# Reshaping a nanobody against a PIN domain protein

The starting design was a 123-residue nanobody, modelled with all three of its binding loops against a PIN domain-containing protein from Bacillota.

Target sequence: MNKKMIVDTNILIRLFTKDDDTQIEQLVQLIEQGDIAFHVQSIVLLEAYWVLRKVYNFDKETILRVFEDFIEADEVELDEDGLVQRVLAHFRGVNVDLVNVYLAEKSKSLELSVLTWNAKDFRKLECEFYRPQDLI

Starting nanobody sequence: EVQLVESGGGLVQPGGSLRLSCAASGFTFSSSLGIGWVRRAPGKGEELVAYIRPKRQKTWYADSVKGRFTISADISKNTAYLQMNSLRVEDTAVYYCARLLLLGLEGPLFLYWGQGTLVTVSS

Backbone model:
Amino acid sequence: MNKKMIVDTNILIRLFTKDDDTQIEQLVQLIEQGDIAFHVQSIVLLEAYWVLRKVYNFDKETILRVFEDFIEADEVELDEDGLVQRVLAHFRGVNVDLVNVYLAEKSKSLELSVLTWNAKDFRKLECEFYRPQDLI
Amino acid sequence: EVQLVESGGGLVQPGGSLRLSCAASGFTFSSSLGIGWVRRAPGKGEELVAYIRPKRQKTWYADSVKGRFTISADISKNTAYLQMNSLRVEDTAVYYCARLLLLGLEGPLFLYWGQGTLVTVSS
Repeated sequence: MNKKMIVDTNILIRLFTKDDDTQIEQLVQLIEQGDIAFHVQSIVLLEAYWVLRKVYNFDKETILRVFEDFIEADEVELDEDGLVQRVLAHFRGVNVDLVNVYLAEKSKSLELSVLTWNAKDFRKLECEFYRPQDLI
Repeated sequence: EVQLVESGGGLVQPGGSLRLSCAASGFTFSSSLGIGWVRRAPGKGEELVAYIRPKRQKTWYADSVKGRFTISADISKNTAYLQMNSLRVEDTAVYYCARLLLLGLEGPLFLYWGQGTLVTVSS
């Protein structure tokens, strides 16, 4: 039975960038042993996207292709069925920060409206939202 | 001991077909890691041609071969295949089977490589 372990953002960064030979060799050995499944929280993928985009300067399309391949691996377990897949697919088609796309998808799954001052972005996201001034 | 043994290369005329095989030992395709085909042509670097994640049967192809090449895997035989149709002179290369961990941001991460099999497309 595979042991499930939550991976942090730095684990993902090492796997995707391969910028530390020793650390990537250690991760490869763990994967080859087949004893561990990686539990990946959505917030960790969101942080990894930001780091790869802003710190490492990879473009959006490249990061998304890598993320989409990664989340389909059998060693990878996601925190909520289908959520990240919908978020990434939605994100491809809009020019809005990934966190806001995540909130729009959570809004649909939780059946809750989003409270935000950023009407410009949320108008693009096909979810129910209100500004505070709309409710007073 | 992990081994990948390629076979099926040879000389073929343009427009012809070949089927490459990659017999794996020391691991089974039941793990989720992928198998890919990489080619190295004279004077050129490595090009990932295709890969498959055999458990989910998920495939990927380079634009240069899409529509002409088909990757498949037979889990029961622990063997992957590359069917190459409509071959062109520019497909001439040594073709390597490799075990794929993941697609990285600067290219795929391969764990093990075979010895390669030569494909020559020439009239």

Residues are numbered sequentially along each chain, without an antibody numbering scheme. Every structure here was computed, and so was every verdict on whether a replacement strengthened, weakened or maintained binding; nothing was measured.

In CDR1, the binder's S32 lay against target residues A73 to E75, and its L33 touched the target's I31. CDR2 offered R53, K55 and R56 to an acidic stretch of the target comprising D69, E72 and D74. The leucine-rich CDR3 spread over the target's helices, with its L105 among target residues F16, T17, L52, F58, T62, I63 and V66, and its Y112 hydrogen-bonded to the target's E32.

Each variant was made from the working design, the best one so far, and compared with it.

## CDR1 and the CDR3 leucines

The replacement S32N was expected to leave binding about the same. Serine had hydrogen-bonded to the target's E75 and the backbone of its D74, whereas asparagine only rested against D74. Those bonds may have been worth little, as often happens where water can stand in for a polar partner. The working design kept serine.

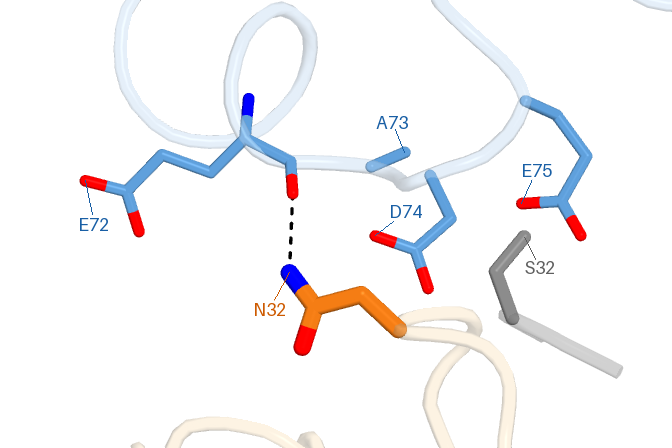
S32N beside target residues E72, A73, D74 and E75, with the old side chain in gray, the new one in orange and the target's residues in blue. The close-ups each come from a single predicted structure, whose polar contacts are dashed; the description keeps to bonds found in a majority of the models.

L109I, in CDR3, made little predicted difference and was not adopted. Leucine had touched the target's K18 and I24, while isoleucine, which branches closer to the backbone, reached only K18. The binder's S32 also let go of the target's D74. Neither lost contact appeared essential.

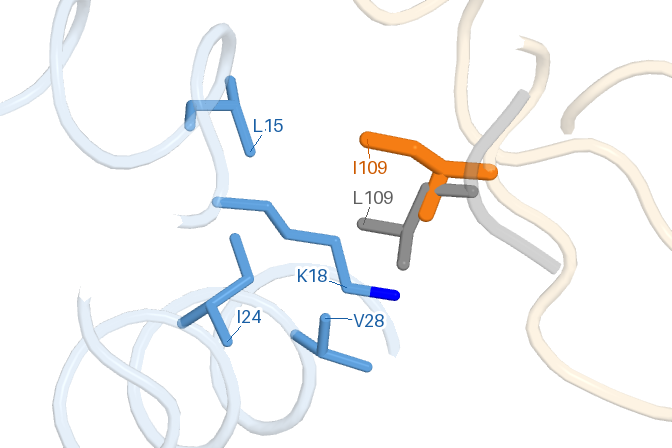
L109I with target residues L15, K18, I24 and V28.

The variant L101D/L103P/L105G was expected to hurt. These CDR3 leucines had met the target's I31, its D69 and the hydrophobic pocket around its F16, respectively, and without them the nanobody could not be placed reliably. Glycine has no side chain to fill a pocket, proline restricts a loop, and aspartate suits a nonpolar neighbor poorly. Any of these could have been responsible.

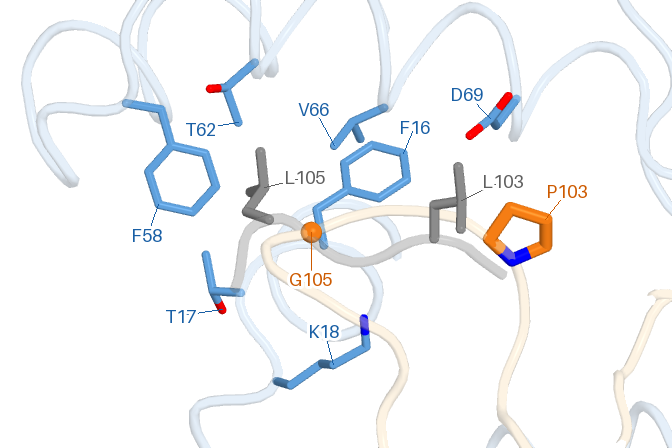
L105G and L103P among target residues including F16, F58, V66 and D69.

With L101I/Y112I, predicted binding held about level, and the working design stayed as it was. Position 101 traded the target's I31 for V28, another nonpolar partner. Isoleucine at 112 lost the tyrosine's hydrogen bond and packing with the target's E32 and found no steady substitute, which suggested that this end of CDR3 was not a main anchor.

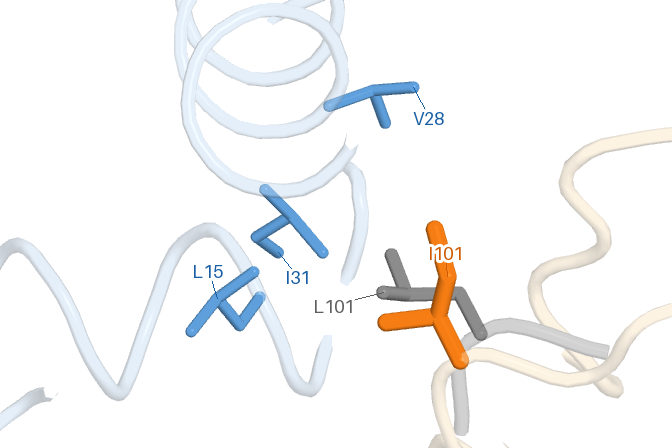
L101I beside target residues L15, V28 and I31.

## The CDR3 tip and its flanks

Combining K55R/L105P/P108G was predicted to hurt. No dependable pose emerged, so only the old contacts offered clues. In CDR2, K55 had formed a salt bridge with the target's D74, and arginine preserved its charge. The backbones of the binder's L105 and P108 had hydrogen-bonded to the target's F16 and K18, respectively. Proline at 105 lacks both leucine's reach and a backbone NH, making it a plausible culprit, though glycine at 108 might also have loosened the loop.

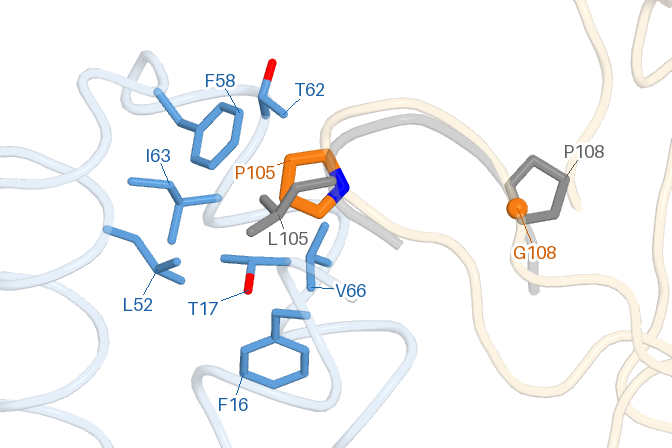
L105P and P108G with target residues including F16, L52, F58, I63 and V66.

L103S/G104N/L109E was expected neither to help nor to hurt, and was set aside. The nanobody shifted: its residue 103 left the target's D69 to touch F16 and hydrogen-bond to the L15 backbone, and its N104 leaned on the target's K18. Glutamate at 109 gave up leucine's packing and sat near the target's like-charged D21. Gains and losses may have cancelled.

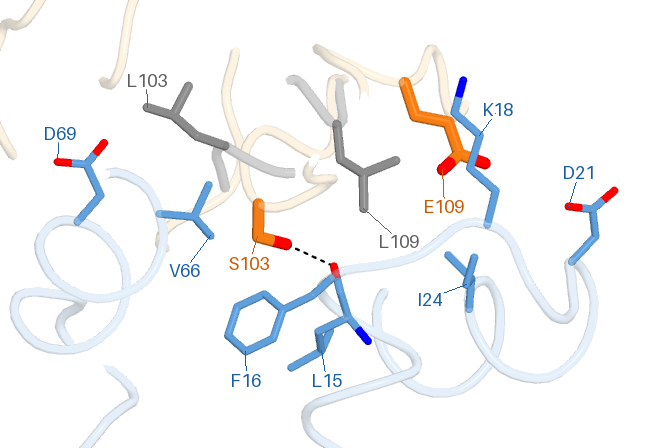
L109E and L103S near target residues including L15, F16, K18, D21 and D69.

The single replacement L102G was expected to help, and it entered the working design. Leucine had rested on the target's L15, while glycine merely grazed D69, so the local contacts did not explain the gain. Elsewhere, the binder's S32, L33 and Y51 gained packing against the target's E75, E32 and D69, respectively, although its S32 lost a hydrogen bond to the target's D74 and its L109 left I24. A smaller, more flexible residue perhaps let the other loops settle better.

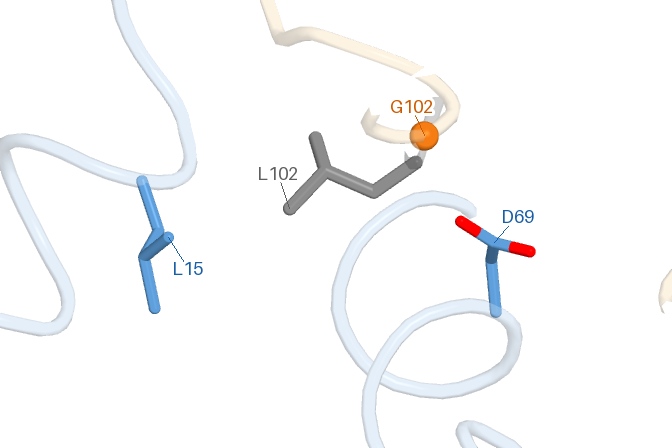
L102G with target residues L15 and D69.

## The acidic stretch and the surface around target L15

For S30P/L101N/L109I, the prediction was that binding would be hurt badly. In the working design, S30 of CDR1 had only brushed the target's D74, L101 had lain against the target's L15 and I24, and L109 against its F16 and K18. The variant had no trustworthy pose. Proline might have distorted CDR1, or the CDR3 changes might have cost packing in this combination, but their effects could not be separated.

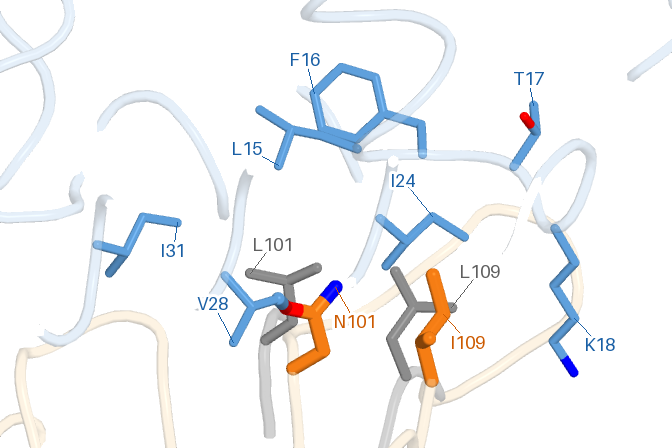
L109I and L101N with target residues including L15, F16, K18 and I24.

R53W, in CDR2, was expected to hurt severely. Arginine had made a salt bridge with the target's D69, hydrogen-bonded to that residue's backbone and lain against E72 and A73. With tryptophan, the nanobody found no convincing position. Because this replacement came alone, the loss traced to position 53, where a rigid, uncharged ring probably could not serve the acidic surface as a long, positive side chain had.

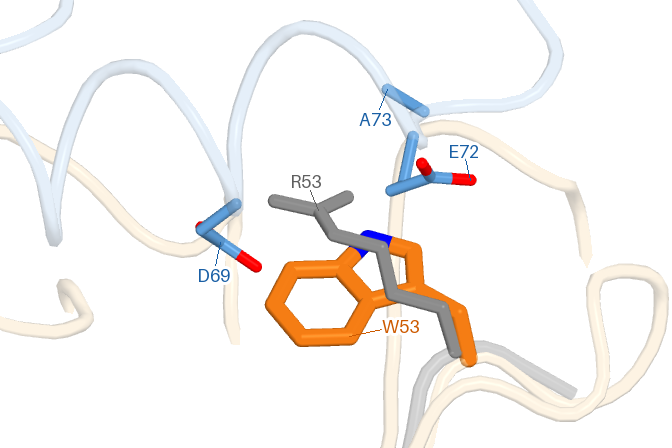
R53W, laid onto the earlier design's pose, beside target residues D69, E72 and A73.

The pair K55E/L101E was predicted to do great harm. The binder's K55 had touched the target's D74, and its L101 the nonpolar L15 and I24. The new complex was too uncertain to inspect, but chemistry offered a possible penalty for each glutamate: charge repulsion at 55, and the cost of stripping water from a charged group at 101.

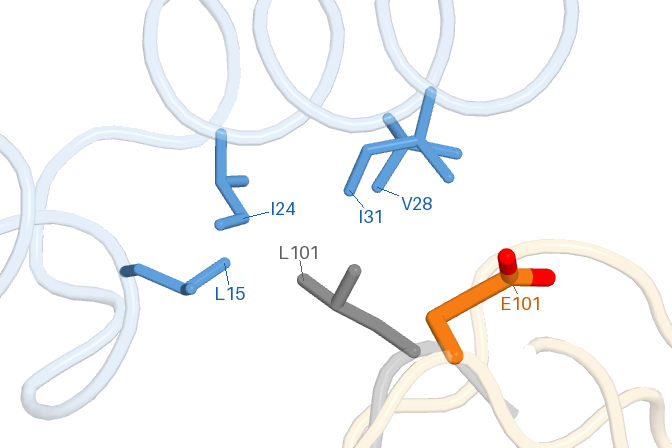
L101E with target residues L15, I24, V28 and I31.

## CDR1 and the surface from target I31 to E75

S30N/S32L/L101N was expected to help, and all three replacements were carried forward. Serine 32 had lain against the target's D74 and E75, whereas leucine reached I31, F38, F70 and A73 while still touching E75. The binder's N30 hydrogen-bonded to the target's E32, and its N101 exchanged nonpolar packing for a hydrogen bond to the target's L15 backbone.

Nearby, the binder's S31 gained hydrogen bonds to the target's D74 and E75, and its F27 met the target's E32, although its Y51 lost hold of D69. Covering a hydrophobic patch with leucine was an attractive explanation, but no replacement was isolated. L101N had also appeared in a much poorer variant, a reminder that a combination's result cannot be assigned to each member.

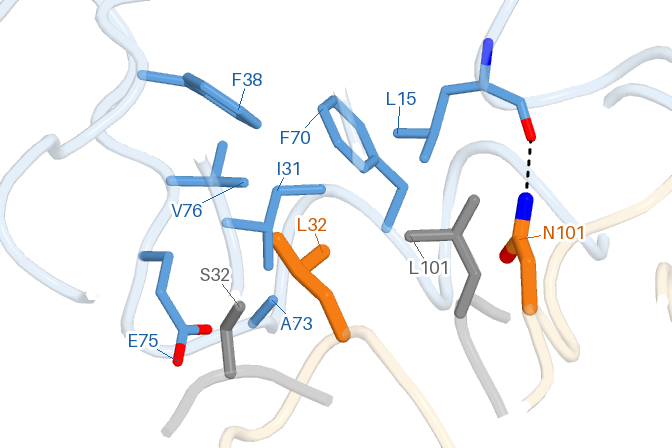
S32L and L101N among target residues including L15, I31, F38, F70 and A73.

Predicted binding was hurt sharply by F27H/L103N/Y112E. Histidine kept phenylalanine's contact with the target's E32. Leucine 103 had spanned the target's F16, D69 and F70, but asparagine touched only L15 and F16. Glutamate at 112 lost the tyrosine's hydrogen bond to the target's E32, and the binder's N30 lost its own. Reduced hydrophobic cover and added negative charge near an acidic surface could both have contributed.

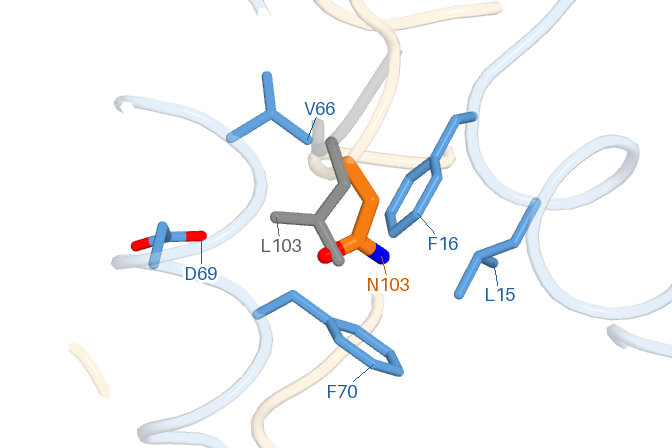
L103N with target residues L15, F16, V66, D69 and F70.

S31D was expected to be roughly neutral and was not kept. Aspartate preserved the hydrogen bond from its backbone to the target's E75 but lost serine's side-chain bonds to D74 and E75. The binder's N30 moved from the target's E32 to E75, and its K55 gained a salt bridge with E75, which may have offset the losses.

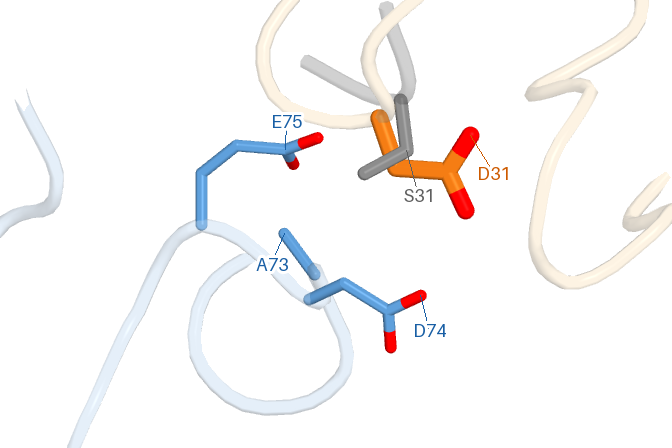
S31D beside target residues A73, D74 and E75.

On its own, L32H was expected to hurt greatly. Leucine had nestled against the target's I31, F38, F70 and A73, and with histidine no reliable complex was obtained. The polar ring probably suited that nonpolar patch poorly. Serine and asparagine had been about interchangeable here earlier, but those smaller residues had stayed by the target's D74 without reaching F38 or F70.

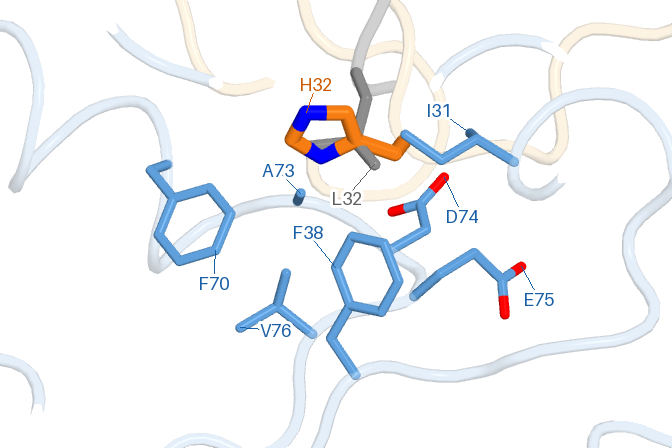
L32H with target residues including I31, F38, F70 and A73.

The CDR1 variant N30L/S31Q/L33F was predicted to hurt. Leucine at 30 exchanged a hydrogen bond with the target's E32 for packing against I31 and E75. Glutamine at 31 kept the backbone bond to the target's E75 but lost serine's side-chain bonds, and phenylalanine at 33 added the target's V28 to leucine's contacts. The extra packing apparently did not repay the lost polar interactions.

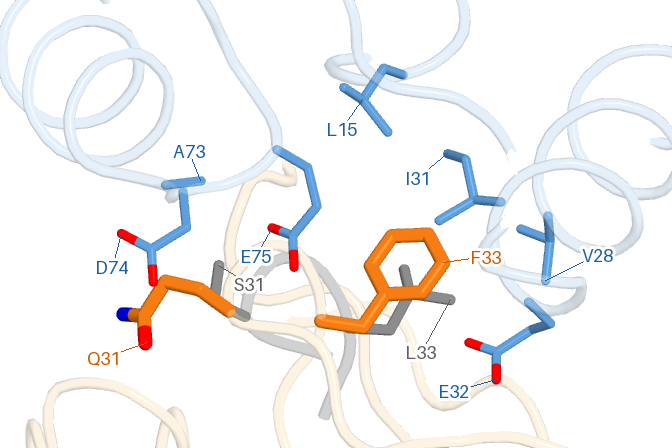
S31Q and L33F with target residues including V28, I31, E32, A73 and E75.

Binding was expected to suffer with F27E. Phenylalanine had rested on the target's E32; glutamate stayed there and also touched the target's Q33, while the binder's N30 lost its hydrogen bond to E32. Placing one carboxylate beside another was the likely cost, since the same bond had vanished with S31D at no clear penalty.

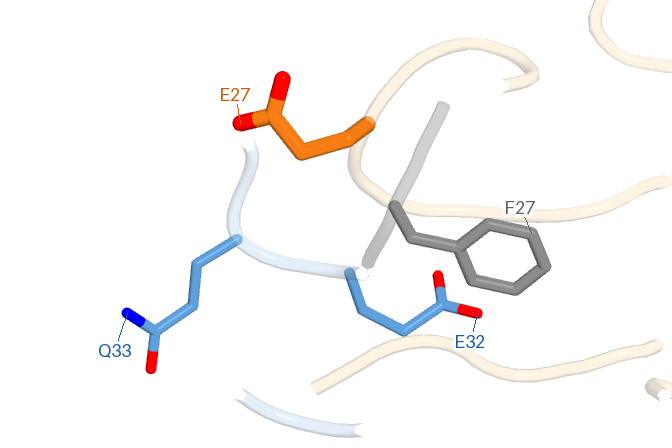
F27E beside target residues E32 and Q33.

## CDR2 and the loop at target T17 and K18

R56K/G104N was expected to help, and both replacements were kept. Arginine 56 had formed salt bridges with the target's D69 and E72. Lysine paired with D74 instead, retained the packing and backbone hydrogen bond with E72, and also touched A73. Glycine 104 had scarcely reached the target's F16, whereas asparagine lay against T17 and K18 and hydrogen-bonded to the T17 backbone. Either replacement might have supplied the gain; G104N had earlier been part of a neutral combination.

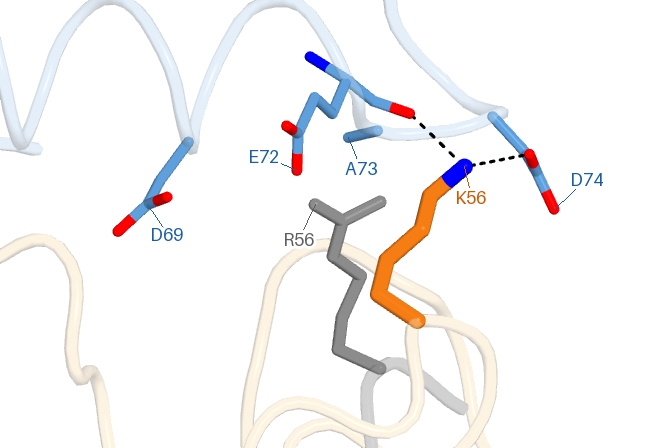
R56K with target residues D69, E72, A73 and D74.

## The whole interface

The best design overall carried S30N/S32L/R56K/L101N/L102G/G104N. It was predicted to bind far better than the starting design, although its interface was modelled with only moderate confidence.

Final nanobody sequence: EVQLVESGGGLVQPGGSLRLSCAASGFTFNSLLGIGWVRRAPGKGEELVAYIRPKKQKTWYADSVKGRFTISADISKNTAYLQMNSLRVEDTAVYYCARLNGLNLEGPLFLYWGQGTLVTVSS

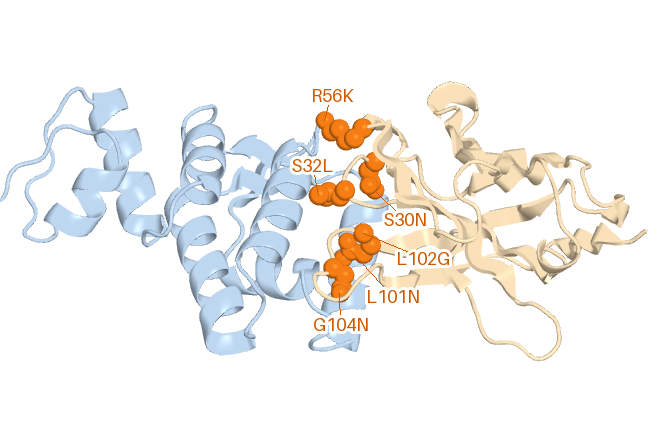
The whole final complex, with the target in pale blue, the binder in pale orange and the side chains that differ from the start as orange spheres.

Against this target, the predictions favored leucine anchors at binder position 105, in the pocket formed by the target's F16, L52, F58, I63 and V66, and at position 32, on the target's I31, F38 and F70. The binder's L103 bridged the two sites. The evidence was most direct at 32, since 103 and 105 changed only in combinations, one of which tolerated serine at 103.

Facing the target's D69, E72 and D74, the models favored positive side chains in CDR2: arginine at 53 above all, accompanied in the final design by lysines at 56 and 58. Around the anchors, they favored small hydrogen-bonding residues at binder positions 30, 31, 101 and 104, often paired with the target's backbone, together with glycine at 102. Binder positions 109 and 112 each accepted a change in some settings.

The predictions argued against histidine at binder position 32, tryptophan at 53 and glutamate at 27. Less directly, they disfavored combinations that removed the leucine at 105, put acidic residues at 55 or 101, or enlarged positions 30, 31 and 33 together.